The target is an ASCH domain-containing protein from Aciduliprofundum.

Target sequence: MTRYLNFSEDFMEKIKRGEKRATLRLGVKDYKVGEEVAIRCGDKIIGKAVIKSVNYKKFKELSQEDIILDGYKKKDELKSALEKFYGKFSEDNIFTQIIFELSEVH

Starting nanobody, numbered sequentially along the chain: QVQLVESGGGLVQAGGSLRLSCAASGFTGRISYVAWYRQAPGKEREWVAAIPIGSGSTRYADSVKGRFTISRDNAKNTVYLQMNSLKPEDTAVYYCNVIAEKRYLYGSNYWGQGTQVTVSA

All structures are computed, and whether a mutation strengthens, weakens or preserves binding is likewise a prediction, not a measurement.

## Mutant 1: N97I, Y106F, S108G

N97I, Y106F and S108G in the binder's CDR3 produce much looser predicted binding than the parent (the best design so far, here the starting nanobody). In the parent, N97 hydrogen-bonds to target N93, Y106 rests against target F85, and S108 only grazes target Y86. Isoleucine cannot make the N97 side-chain bond, but the mutant has no reliable modelled pose, and the blame cannot be divided. None of the three is kept.

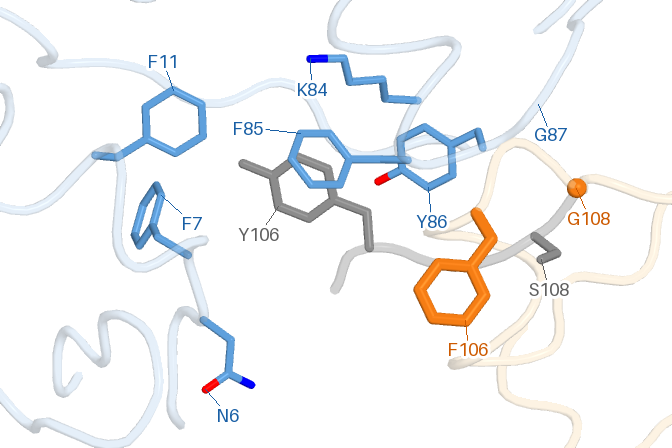
Y106F and S108G, laid onto the parent's pose near target K84, F85 and Y86, with old side chains gray, new ones orange and target residues blue. Only one of the repeated predictions is pictured each time, with dashes for its possible hydrogen bonds; only those that persist from model to model count as bonds in the text.

## Mutant 2: N109Q

N109Q, in CDR3, is a predicted loss for binding. N109 lies against target L26, shares a backbone hydrogen bond with target Y86 and bonds to the backbone of target K88. Glutamine carries the same amide one carbon farther out, perhaps too far for this site, though the mutant's pose is too uncertain to tell. Asparagine stays.

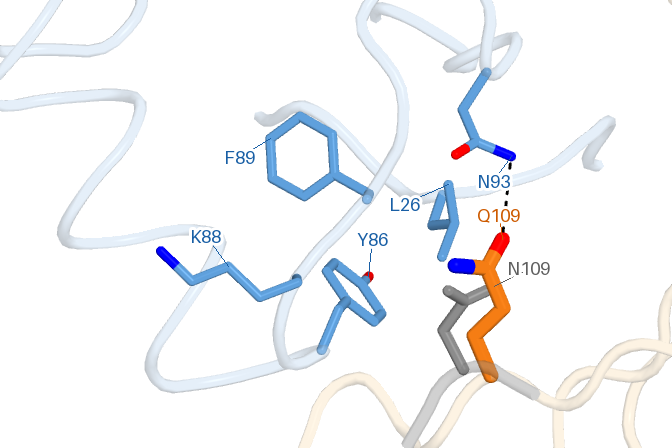
N109Q near target L26, Y86 and K88.

## Mutant 3: Y33T, L105I, G107A

Binding with Y33T in CDR1, plus L105I and G107A in CDR3, is predicted to improve greatly. T33 gives up the tyrosine's packing across target G27, V28 and K29 but still hydrogen-bonds to the V28 backbone. I105 keeps target F85 and adds target R25. A107 retains glycine's backbone bond to F85 and now touches target Y86.

Binder S32, A50 and P52 also gain contacts with target K29, V28 and D30 respectively, while binder S57, N97 and N109 each lose a hydrogen bond. A smaller residue 33 may let the target's V28–D30 loop settle closer, but this mutant alone cannot assign credit. All three mutations enter the parent.

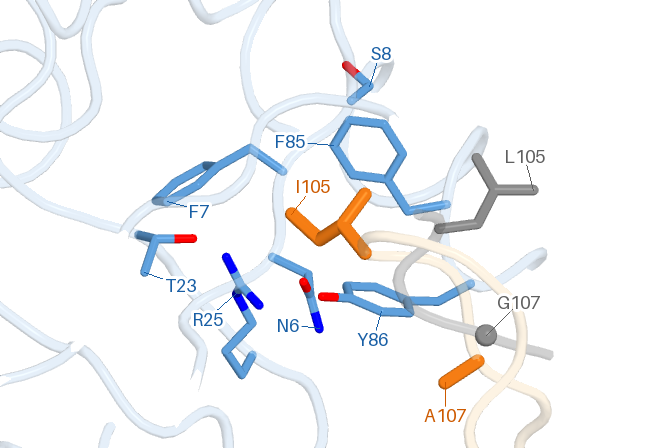
L105I and G107A near target R25, F85 and Y86.

## Mutant 4: Y104E

If Y104E is applied to CDR3, binding is expected to stay flat. Glutamate keeps the tyrosine's contact with target G42 and adds target F7, while binder Y106 loses target K84. Tolerance of so different a side chain suggests that the ring contributes little. The parent is unchanged.

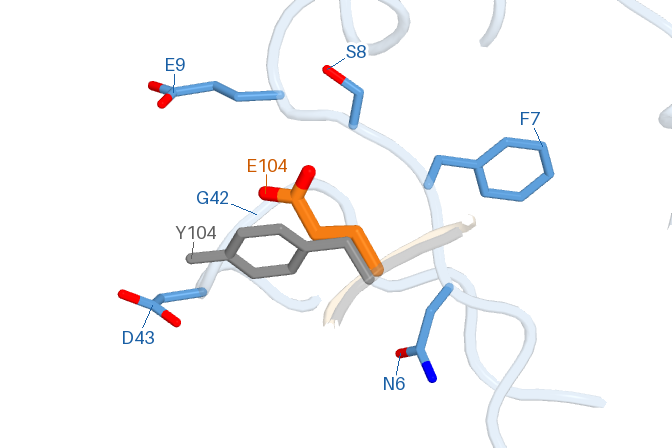
Y104E near target F7 and G42.

## Mutant 5: A107L

With A107L in CDR3, predicted binding is weaker than for the parent. Leucine preserves both the backbone bond to target F85 and the packing on target Y86. However, binder I105 trades target R25 for N6, F7 and S8, and two salt bridges disappear: binder E101 to target K29, and binder R103 to target D43. The extra bulk probably displaces the loop. Alanine stays.

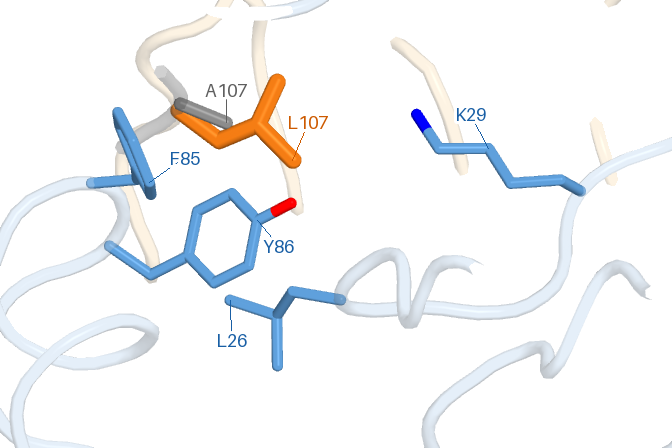
A107L near target L26, F85 and Y86.

## Mutant 6: I99L

I99L in CDR3 produces much looser modelled binding. Both isomers contact target L26, and binder I105 even gains a backbone hydrogen bond to target Y86, so the contacts do not explain the drop. Since size and hydrophobicity are matched, isoleucine's branching close to the backbone may be what matters. I99 is retained.

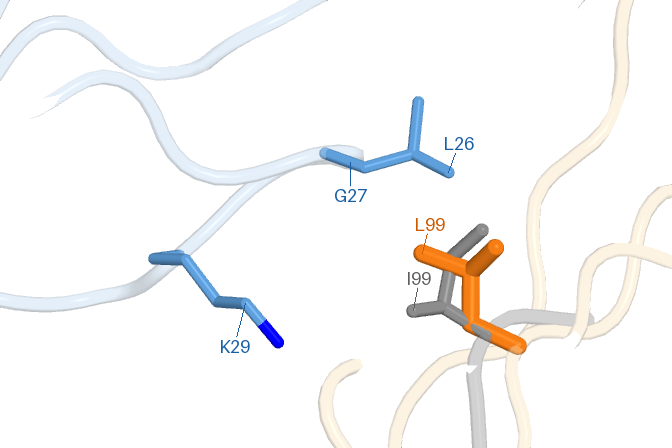
I99L near target L26, G27 and K29.

## Mutant 7: P52V

P52V, in CDR2, is a predicted gain for binding. Valine sits against target D30 as proline does, and binder S57 now both touches D30 and hydrogen-bonds to it. Removing the proline ring frees the backbone, which plausibly lets CDR2 fit around the aspartate. V52 joins the parent.

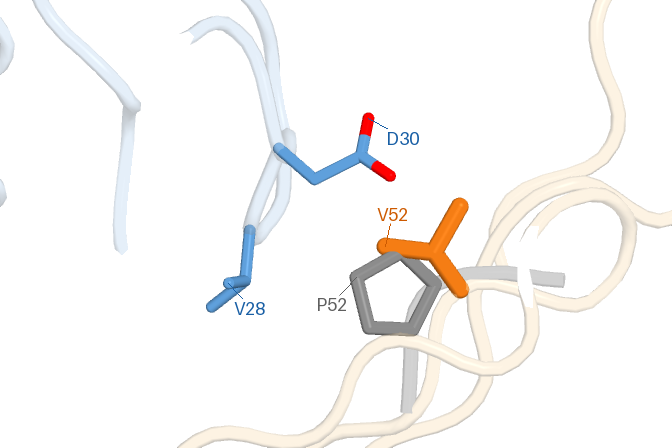
P52V near target V28 and D30.

## Mutant 8: S57T

Binding with S57T in CDR2 is predicted to hold. Threonine keeps a hydroxyl, and with it serine's hydrogen bond and packing at target D30, while binder Y106 loses touch with target K84. The added methyl appears to be tolerated without finding anything useful, and serine stays.

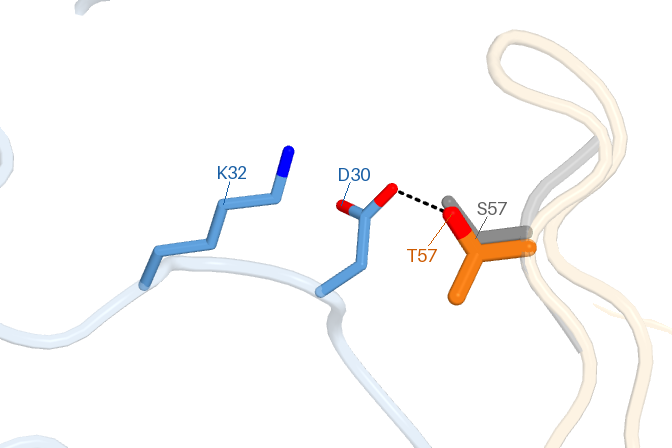
S57T near target D30 and K32.

## Mutant 9: T33F, R59I, A107V

If T33F in CDR1, R59I in CDR2 and A107V in CDR3 are applied together, computed binding falls sharply. F33 covers target G27 and V28 but cannot hydrogen-bond to the V28 backbone as threonine does. I59 touches target V28 and Y56 without arginine's bond to Y56. V107 still meets target Y86 but loses the backbone bond to F85.

Binder R45 also loses its salt bridge to target D92, and binder I105 and W111 lose target R25 and S90 respectively. Greasy contact seems a poor exchange for these interactions, though no single mutation can be blamed. The parent stands.

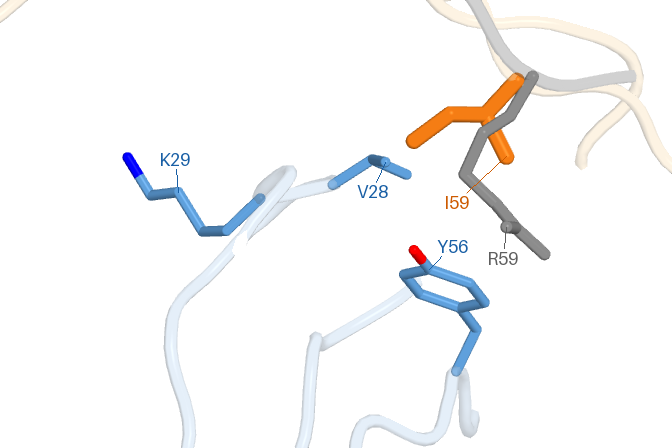
R59I near target V28, K29 and Y56.

## Mutant 10: R59W, I99L, I105V

With R59W in CDR2 and I99L and I105V in CDR3, binding is predicted to be far weaker than for the parent. No dependable pose emerges to show what becomes of R59's contacts with target V28 and Y56, I99's with L26, or I105's with R25 and F85. I99L is costly on its own and could account for the result, so little is learned about the other two. All are dropped.

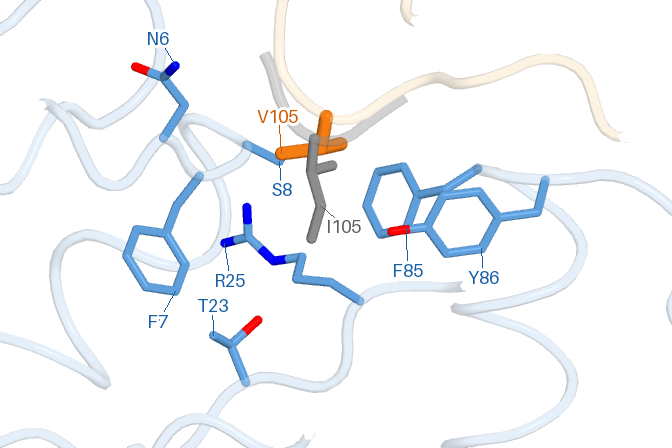
I105V near target R25, F85 and Y86.

## Mutant 11: T33Y

T33Y, which restores the starting CDR1 residue, produces much looser predicted binding. Threonine touches target V28 and bonds to its backbone, whereas tyrosine lies over G27 and V28 without that bond. Binder V52 gains target V28 and binder I105 gains a backbone bond to target Y86, but the framework suffers: Y37 loses packing on target I94, and R45 loses its bonds to target K58 and D92.

The ring may prop the two surfaces apart. This isolated reversal suggests that Y33T contributes to the gain in mutant 3, and threonine stays.

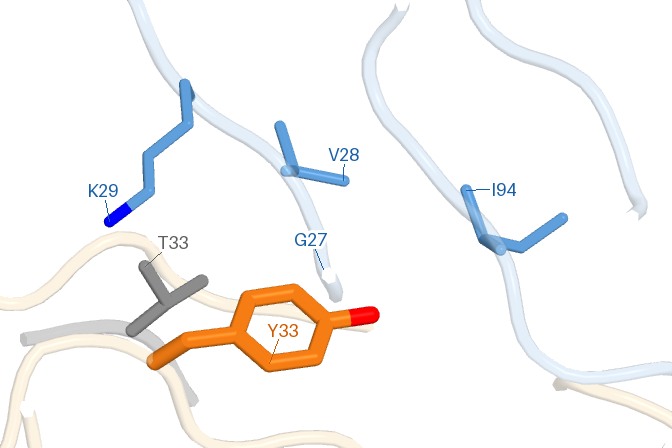
T33Y near target G27, V28, K29 and I94.

## Mutant 12: S57D

S57D, in CDR2, is predicted to be binding-neutral. Aspartate still touches target D30, but replaces serine's hydrogen bond with a close approach of like charges. It also forms a salt bridge with target K32, and the two effects may cancel. Binder Y106 again loses target K84. The parent keeps serine.

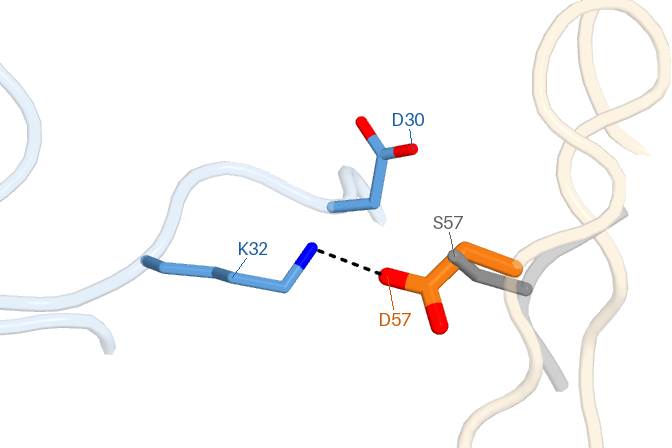
S57D near target D30 and K32.

## Mutant 13: T33W, I99M, Y104L

Binding with T33W in CDR1 and I99M and Y104L in CDR3 worsens greatly in the prediction. The parent's residues meet target V28, L26 and G42 respectively, but their replacements cannot be placed with confidence. A large ring at 33 and the loss of isoleucine at 99 both echo earlier setbacks, though neither is isolated here. None is carried forward.

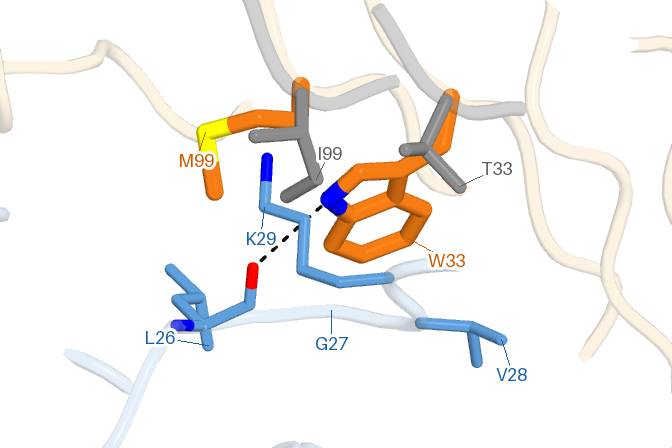
T33W and I99M near target L26, G27, V28 and K29.

## Mutant 14: I99F

If I99F is applied to CDR3, binding is expected to drop steeply. Isoleucine rests on target L26, and the phenylalanine mutant yields no trustworthy pose. With both leucine and phenylalanine faring badly, the site seems to need a particular shape as well as hydrophobicity. I99 remains.

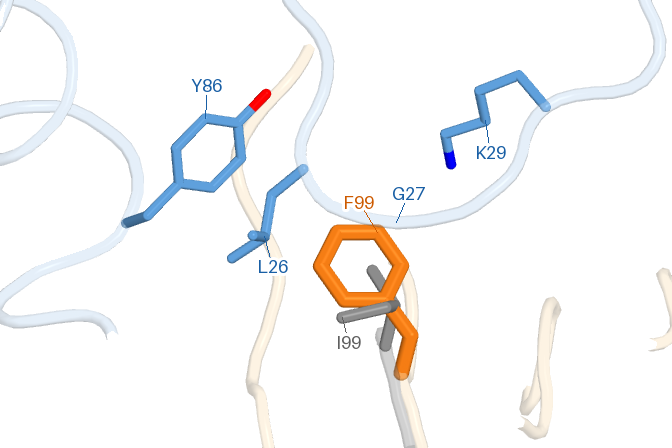
I99F near target L26, G27 and Y86.

## Mutant 15: S32E

With S32E in CDR1, modelled binding is about the same as for the parent. Serine's hydrogen bond to target K29 becomes a salt bridge with added packing, but binder E101 loses its own bridge to that lysine. Binder T33 also loses target V28, while binder I105 gains a backbone bond to target Y86. K29 may simply be swapping one acidic partner for another. Serine stays.

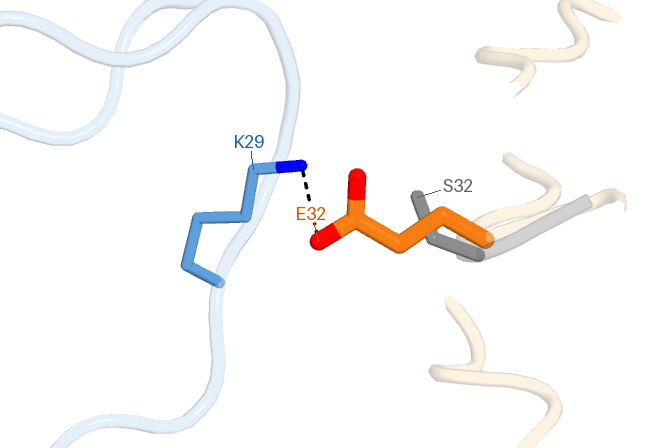
S32E near target K29.

## Mutant 16: I105L

I105L, which restores the starting residue at this CDR3 position, produces tighter predicted binding. Isoleucine contacts target R25 and F85; leucine keeps F85 and exchanges R25 for N6, F7 and S8. Branching farther from the backbone may suit this patch better, which suggests that L105I was a passenger in mutant 3.

Binder Y104 gains a hydrogen bond to target N6, and binder W47 and R59 gain target Y56 and D30 respectively. The E101 bridge to target K29 and the T33 contacts with target V28 both go, so threonine's value probably lies mainly in its small size. L105 enters the parent.

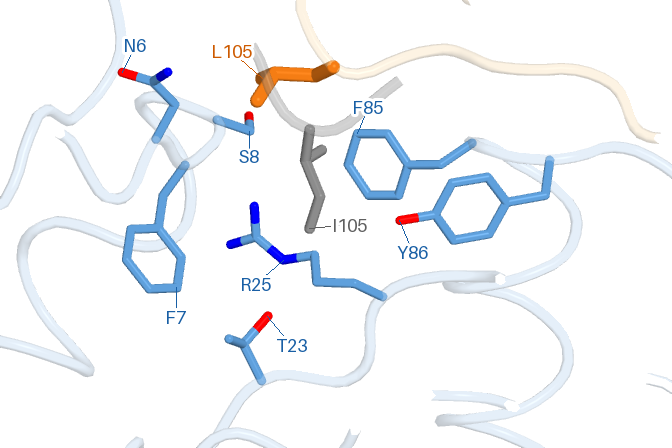
I105L near target N6, F7, S8, R25 and F85.

## Mutant 17: Y104E

Y104E, now next to L105 in CDR3, is predicted to be binding-neutral. Tyrosine touches target N6 and hydrogen-bonds to it and to the backbone of target G42. Glutamate keeps both N6 interactions and trades the G42 bond for a salt bridge with target R40, apparently an even exchange. Tyrosine stays.

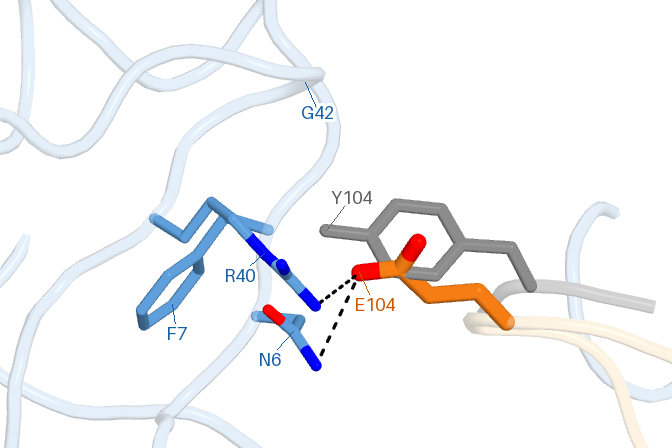
Y104E near target N6, R40 and G42.

## What the target favors

The best design is mutant 16, which differs from the start by Y33T, P52V and G107A. It is predicted to bind far better than the starting nanobody, with a confidently modelled interface.

Final sequence: QVQLVESGGGLVQAGGSLRLSCAASGFTGRISTVAWYRQAPGKEREWVAAIVIGSGSTRYADSVKGRFTISRDNAKNTVYLQMNSLKPEDTAVYYCNVIAEKRYLYASNYWGQGTQVTVSA

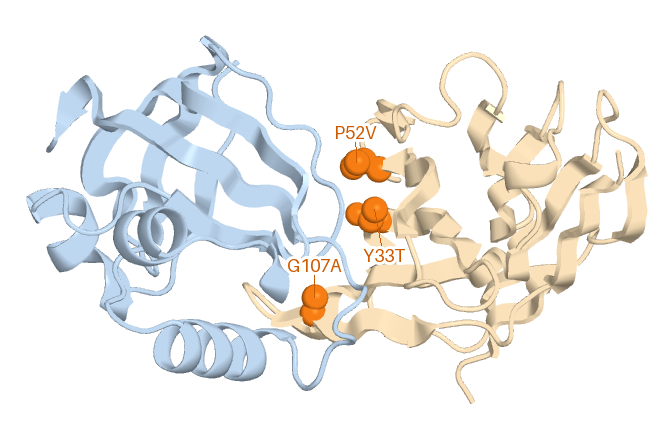
The whole final complex, with the target pale blue, the binder pale orange and side chains that differ from the start shown as orange spheres.

The predictions favor closely fitted aliphatic residues in CDR3: isoleucine at 99 against target L26 and G27, leucine at 105 against target N6, F7, S8 and F85, and alanine at 107, which touches target Y86 and shares a backbone bond with F85. Binder Y106 covers target K84 and F85. At 109, beside target L26 and N93, asparagine does better than glutamine.

Along the target's V28–D30 loop, they favor a small threonine at binder position 33 and valine over proline at 52. Binder S55 and S57 hydrogen-bond to target D30, while binder R59 spans target V28, D30 and Y56.

The framework supplies much of the remaining modelled interface. Its aromatic Y37, W47 and W111 together cover target V28, Y56, S90, N93 and I94, and its E44 and R45 pair with target K58, K60 and D92. These positions were not varied, so their preferences are untested.

Binder positions 32, 57 and 104 each accept an acidic residue, but the new salt bridges bring no clear predicted gain. The predictions argue most against an aromatic ring at 33, replacing isoleucine at 99, and a side chain as bulky as leucine at 107.